The starting design was a 68-residue helical minibinder, modelled against an SCP2 domain-containing protein from Actinomycetota.

Target sequence: MASVEQCEAALAELAARLDEYPHEQRRQHIPDRTVELTLLDLDVTFRGRLHDGQLVDITRGRGEKPNIRLTMSSDDLIDLTDKRLAFSHAWATGRLHLDAGLRDLLRLRKLM

Starting binder: SSEAEKEAAIEQLQKQKNKVREAIEKGDDDQAIKDAIKFLTELKRYILKNGSNPRVDKLFLDVAMRII

Predicted complex (target, then binder):
């Protein structure tokens, strides 16, 4: 089980990696979205905002109705950040749970 | 799976990803959802059978970031 401070550092690192993507790929339209990440083992939620392909305004706490809700363990967040765990593998094996907008969610939740 | 079978599966996944992108660009949300469900179903099956790799991870992230 990682500490909250370790998880904050991991999120800052992942946000920095998004910022390194070529500007043209970001302009291929990642919609503006509010995001919540809940670390179930720590019982902590982080919130942030995808804006222009960047993850910004990262803070602790819940907001109203996020567009995207992610859940995982603190250890899995660290493993993702350290590149010991791929996002697609975590998703496929159920270690990362992804919950999104209501209409799209109803059709996709059976896969996720 | 042989390396040839894995390569063919990845190429098919890339084609399915492109269908999702095209439906999104046309604004056809119902078609985009259908194509995304098919893509994600086949992708999950591939990963559970063969594991992930950087190419497969990129395919996942490309679609996830577009439909979410």
């Amino acid at each position: 089980m990682a500490s909250v401070e370790q998880c904050e550092a991991a999120l800052a690192e992942l946000a920095a990696r998004l910022d390194e993507y070529p500007h043209e790929q970001r302009r291929q339209h990642i919609p503006d979205r509010t995001v919540e990440l809940t670390l179930l083992d720590l019982d902590v939620t982080f919130r942030g905002r995808l804006h222009d392909g960047q993850l910004v305004d990262i803070t602790r706490g819940r907001g109203e109705k996020p567009n995207i809700r992610l859940t995982m363990s603190s250890d899995d967040l660290i493993d993702l950040t350290d590149k010991r765990l791929a996002f697609s593998h975590a998703w496929a094996t159920g270690r990362l749970h992804l919950d999104a907008g209501l209409r799209d969610l109803l059709r996709l939740r059976k896969l996720m | 799976s042989s390396e040839a079978e894995k390569e063919a599966a990845i190429e098919q996944l890339q084609k399915q990803k492109n269908k999702v992108r095209e439906a999104i660009e046309k604004g056809d949300d119902d078609q985009a959802i259908k194509d995304a469900i098919k893509f994600l179903t086949e992708l999950k099956r591939y990963i559970l059978k063969n594991g992930s790799n950087p190419r497969v991870d990129k395919l996942f992230l490309d679609v996830a970031m577009r439909i979410i």

All structures and mutation effects described here were computed, not measured.

The binder rested on its second and third helices. Its Leu40, Leu43, Lys44 and Phe60 gathered around the target's Trp91, while its Ser52 and Asp57 hydrogen-bonded to the target's Ser88. Elsewhere, binder Asp30 formed a salt bridge with target Arg103, and the binder's last residue reached a target strand at Arg33. Each step was compared with the incumbent, the best design up to that point.

## Step 1: K44L

The K44L variant looked like a far worse binder than the starting design in the prediction. On helix 2, leucine kept the lysine's contacts with target Trp91 and Ala92 and added Met112. However, binder Leu43 lost target Trp91 and binder Ile47 lost target His89, suggesting that the branched side chain disturbed its neighbours' packing.

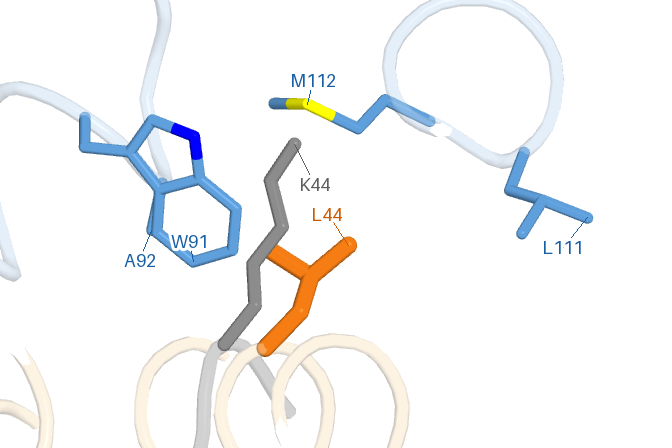
K44L, with the old side chain in gray, the new one in orange, and target Trp91, Ala92, Leu111 and Met112 in blue. These views use one predicted model apiece and draw its polar contacts as dashes; the text goes by what most predictions agree on, which may be fewer bonds.

## Step 2: S52G

S52G was classed as reducing predicted affinity. Binder Ser52, in the loop between helices 2 and 3, had hydrogen-bonded to target Ser88, whereas glycine only grazed target His89. Losing the hydroxyl and loosening the loop could both have contributed. The salt bridge to target Arg103 also disappeared.

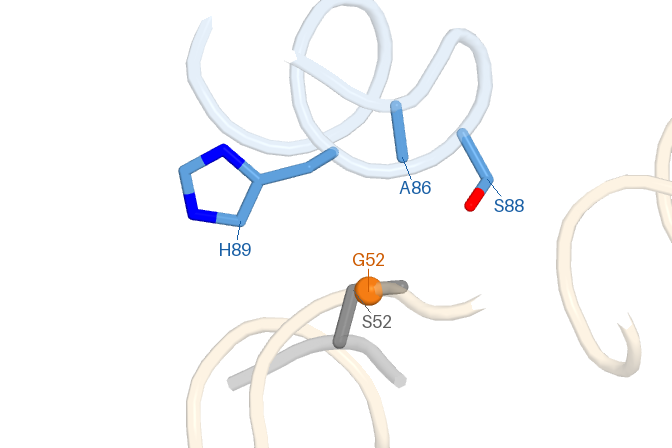
S52G beside target Ala86, Ser88 and His89.

## Step 3: I33W

After I33W, computed affinity was about the same, and the starting design stayed. Neither side chain made lasting contact with the target from this helix 2 position. Binder Ser52 gained contact with target His89, and the salt bridge to target Arg103 vanished again, suggesting that it was dispensable in this pose.

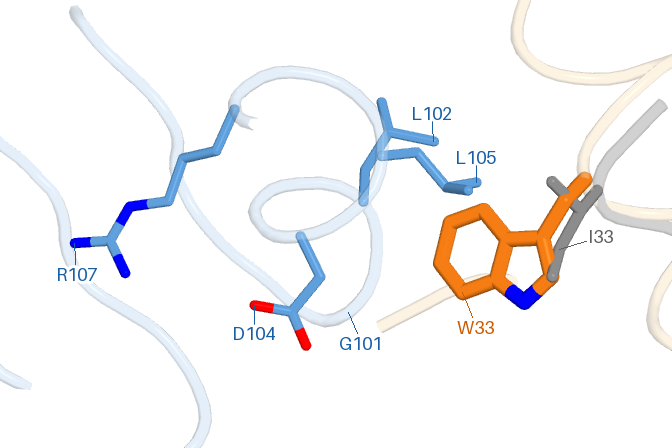
I33W with target Leu102, Leu105 and Arg107.

## Step 4: K44L and I68W

The prediction for K44L with I68W was greatly impaired binding. Tryptophan kept the contacts at the binder's tail, including the backbone hydrogen bond to target Arg33. The pose shifted, though, and binder Leu44 touched target Ala92 without reaching Trp91. K44L had been very costly alone, so the tryptophan's share was unclear.

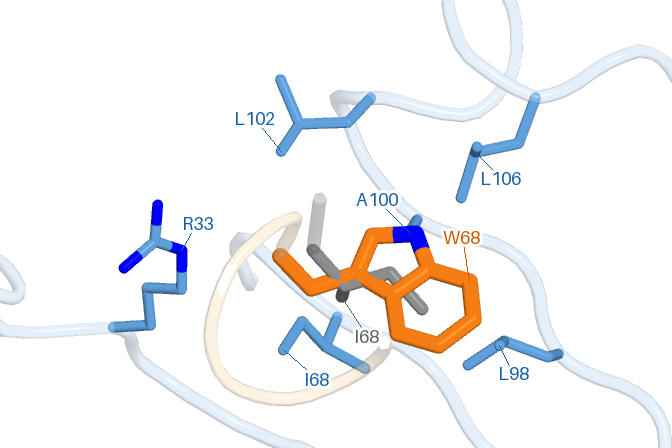
I68W among target Arg33, Ile68, Leu98 and Ala100.

## Step 5: I68Y

As modelled, I68Y looked like a worse binder than the incumbent. Like the isoleucine before it, the terminal tyrosine lay against the target's own Ile68, Leu98 and Ala100 and bonded through its backbone to target Arg33. Only the salt bridge to target Arg103 was lost, as in the neutral step 3, so the contacts did not readily explain the decline.

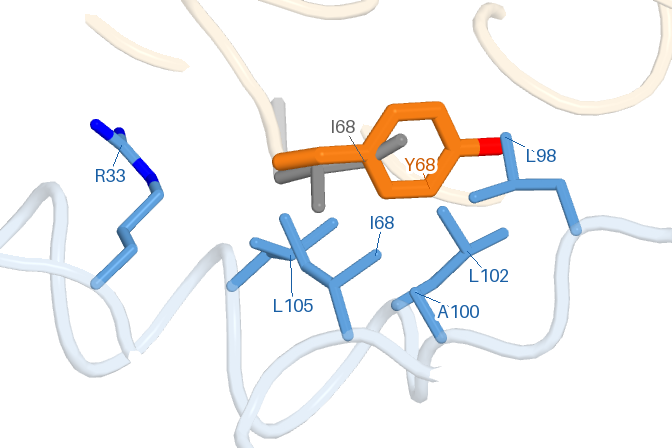
I68Y among target Arg33, Ile68, Leu98 and Ala100.

## Step 6: I47V

I47V was classed as strongly enhancing predicted affinity, and the variant became the incumbent. Valine, one carbon smaller, still touched target Ser88, His89 and Ala92 from helix 2. The binder shifted, bringing its Leu48 against target Ala92 and Thr93 and its Asp57 against target Ala86. Trimming the side chain probably let the helix settle more snugly.

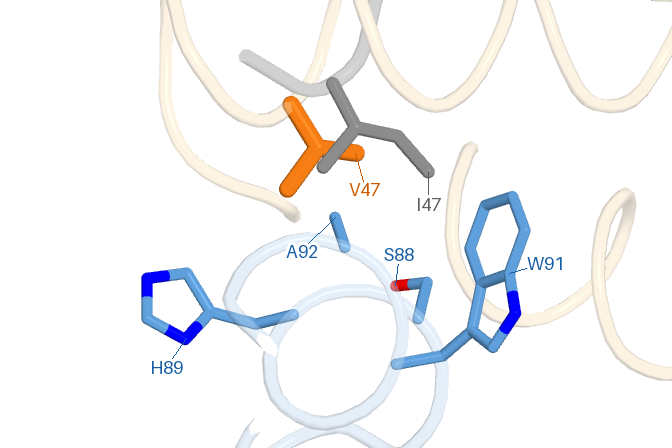
I47V beside target Ser88, His89, Trp91 and Ala92.

## Step 7: D57R

After D57R, expected affinity was far lower than that of the new incumbent. On helix 3, Asp57 had hydrogen-bonded to the backbone of target Phe87 and Ser88 and to the Ser88 side chain. With arginine, the binder could not be placed reliably. A carboxylate accepts hydrogen bonds from backbone amides, a job that a long, positive donor presumably could not take over.

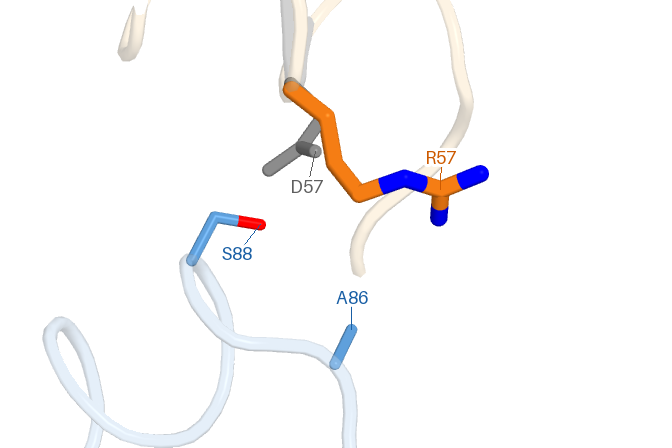
D57R near target Ala86 and Ser88, with the old binder laid onto the new pose.

## Step 8: S52Y and K58I

For S52Y with K58I, the computed result was severely impaired binding. The loop tyrosine leaned on target Ala86 and gave up the bond to Ser88, while position 58 on helix 3 only brushed target Tyr21 before and after. The pose moved: binder Met65 gained target Leu50, but the start of helix 2 lost target Arg103 and Lys110. The missing serine bond echoed step 2, although neither mutation was tested alone.

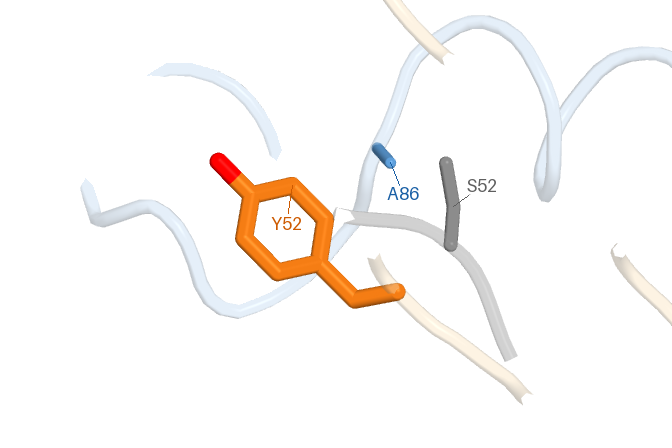
S52Y near target Ala86, with the old binder overlaid on the new pose.

## Step 9: A32V

The A32V variant was predicted to bind neither better nor worse than the incumbent and was not kept. Ala32, early in helix 2, had scarcely reached target Leu106, and valine made no stable contact. The pose shifted, adding a contact with target Ala100 and dropping others with Leu106 and Leu18, to little net effect.

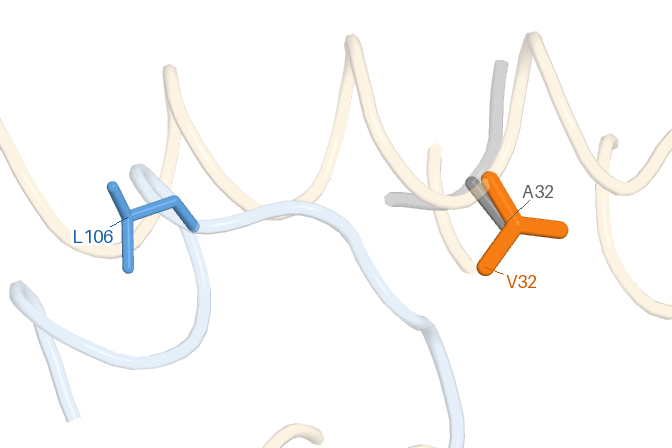
A32V near target Leu106.

## Step 10: I33M

I33M fell in the neutral class for predicted affinity and was also left behind. In the incumbent, unlike the starting design, binder Ile33 rested against target Leu102, Arg103 and Leu106. Methionine kept the contacts with Leu102 and Arg103, so a flexible hydrophobic side chain apparently served about as well.

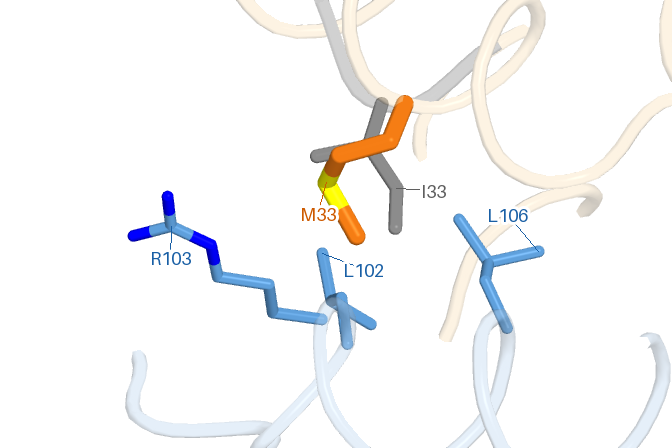
I33M beside target Leu102, Arg103 and Leu106.

## Step 11: D57L

After D57L, modelled affinity was far lower, and no dependable pose emerged. Leucine resembles aspartate in shape, but its side chain cannot hydrogen-bond to target Phe87 or Ser88. Together with D57R, this pointed to a need for an acceptor at binder position 57.

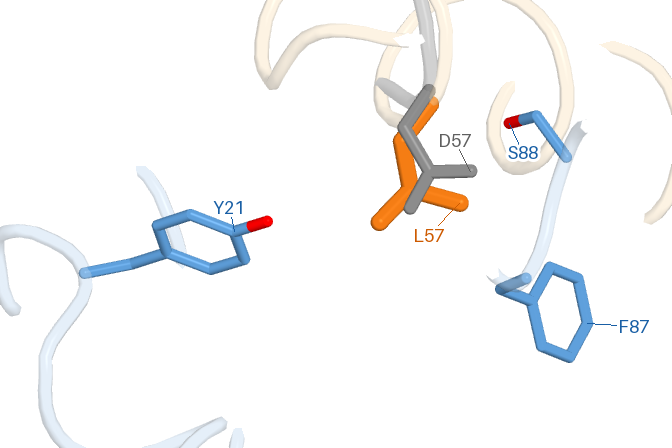
D57L near target Tyr21, Phe87 and Ser88, with the old binder laid onto the new pose.

## Step 12: F60Q

The prediction for F60Q was sharply impaired binding. From helix 3, Phe60 had nestled against target Phe87, Ser88 and Trp91, and with glutamine the binder's placement became uncertain. A smaller, polar amide was probably a poor substitute for a ring on this aromatic patch.

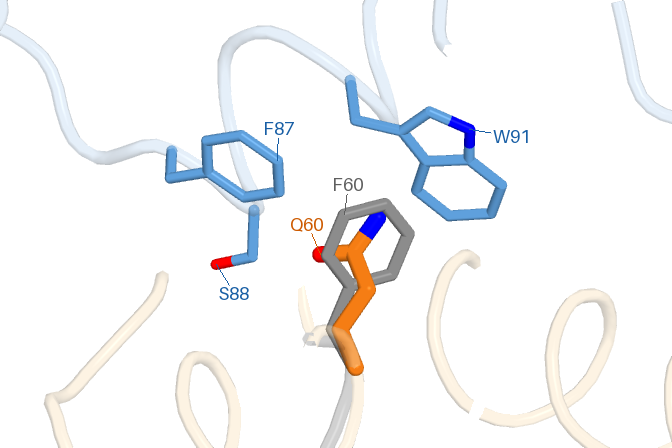
F60Q near target Phe87, Ser88 and Trp91, with the old binder overlaid on the new pose.

## Step 13: V47A and I68L

The variant with V47A and I68L looked like a far worse binder in the model. Alanine kept target His89 but lost Ser88 and Ala92. Binder Leu48 also left target Ala92, and binder Ser52 lost its hydrogen bond. At the tail, leucine traded target Leu50 for Leu98, and its backbone bond moved from target Arg109, its partner in the incumbent, to Arg33. Alanine may have been too small, but the two effects could not be separated.

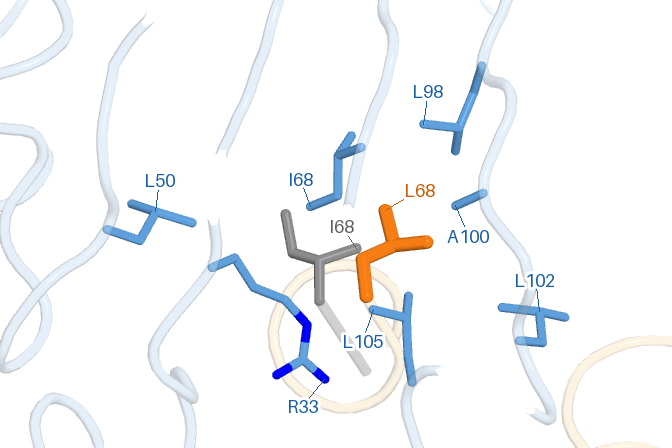
I68L among target Arg33, Leu50, Ile68 and Leu98.

## Step 14: I37D and R66L

I37D with R66L was classed as enhancing predicted affinity, and both joined I47V in the incumbent. Position 37 on helix 2 had no lasting target contact either way. On helix 3, Leu66 kept the backbone bond to target Arg109 and added packing against Gln25. Binder Lys17 and Arg21 gained salt bridges to target Glu24, and binder Leu61 reached target Tyr21. Removing a positive charge near target Arg109 may have helped, though the gain could be assigned only to the pair.

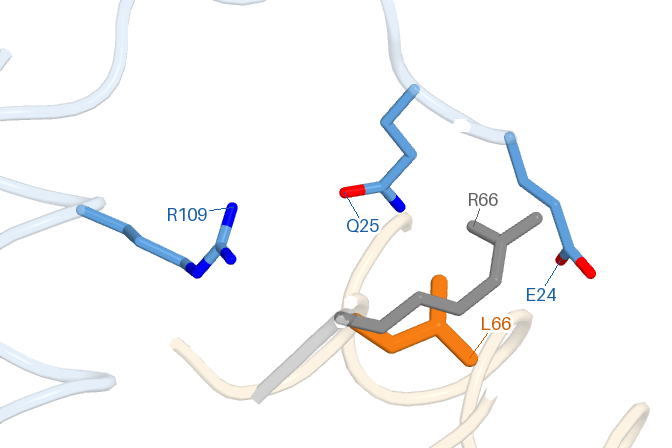
R66L beside target Glu24, Gln25 and Arg109.

## Step 15: I68V

After I68V, computed affinity was essentially unchanged, and the incumbent stayed. Valine preserved the tail's backbone bond, now to target Arg33, and its packing against target Leu50 and Ile68. Isoleucine's extra carbon seemed to add little.

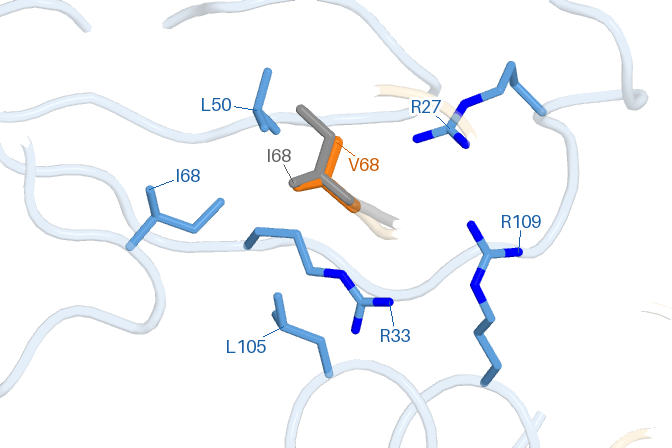
I68V among target Arg33, Leu50, Ile68 and Arg109.

## Step 16: A4E

For A4E, the model indicated roughly unaltered binding, and the mutation was not retained. Near the start of helix 1, neither alanine nor glutamate engaged the target, which probably explained why the added charge mattered so little.

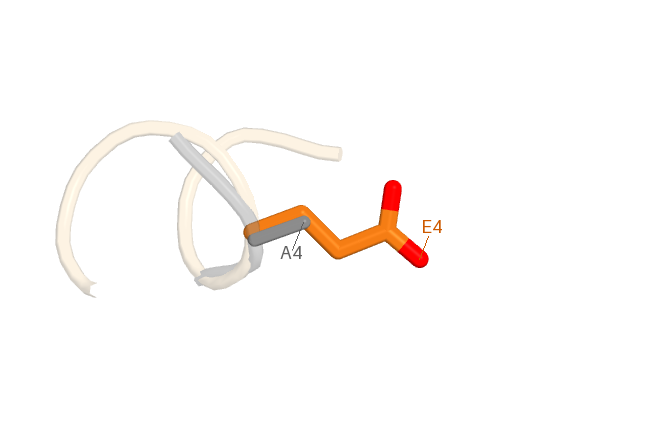
A4E, with no target residue close enough to draw.

## Step 17: Q31K and D57E

The variant with Q31K and D57E looked like neither a better nor a worse binder in the prediction, so the incumbent stood. Position 31 on helix 2 made no persistent target contact before or after. Binder Glu57 kept aspartate's hydrogen bonds to target Phe87 and Ser88, still touched Ala86, and added packing against Phe87. This suggested that the carboxylate mattered more than side-chain length.

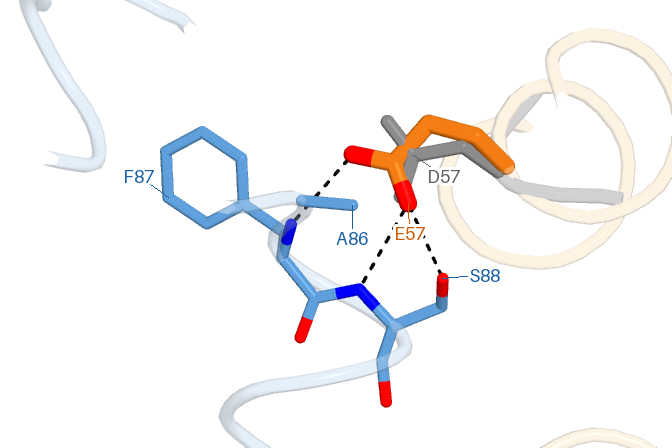
D57E beside target Ala86, Phe87 and Ser88.

## The final design and what the target favored

The best design overall carried I37D, I47V and R66L. It had a confidently modelled interface and was predicted to bind far better than the start.

Final binder: SSEAEKEAAIEQLQKQKNKVREAIEKGDDDQAIKDADKFLTELKRYVLKNGSNPRVDKLFLDVAMLII

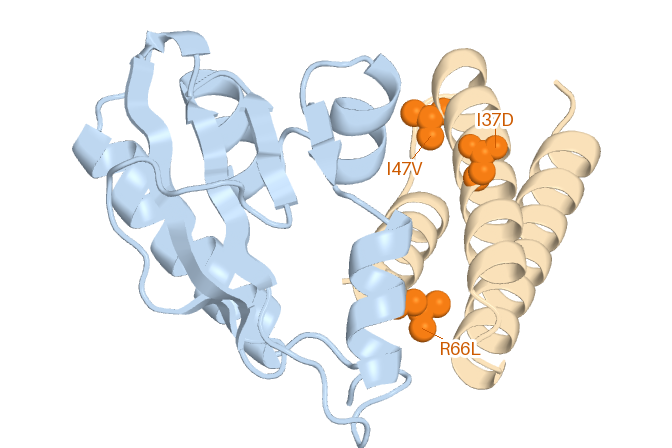
The whole final complex, with the target in pale blue, the binder in pale orange, and side chains that differ from the start as orange spheres.

The predictions favored a close fit to the target's stretch from Ala86 to Thr93. On the binder, that meant a carboxylate at 57 and a serine at 52 for hydrogen bonds, an aromatic ring at 60 against target Phe87 and Trp91, and a compact valine at 47 with Leu48 packing alongside. Lysine was strongly preferred to leucine at 44. Beyond this core, they favored isoleucine or valine at binder position 68 and the pairing of Asp37 with Leu66, while positions 4, 32 and 33 tolerated the mutations tried.

The predictions argued against removing the acceptor at 57, replacing the ring at 60 with a polar amide, giving up the serine at 52, or ending the binder with a bulky aromatic residue. Shrinking position 47 below valine also looked risky, although it was tried only alongside another mutation.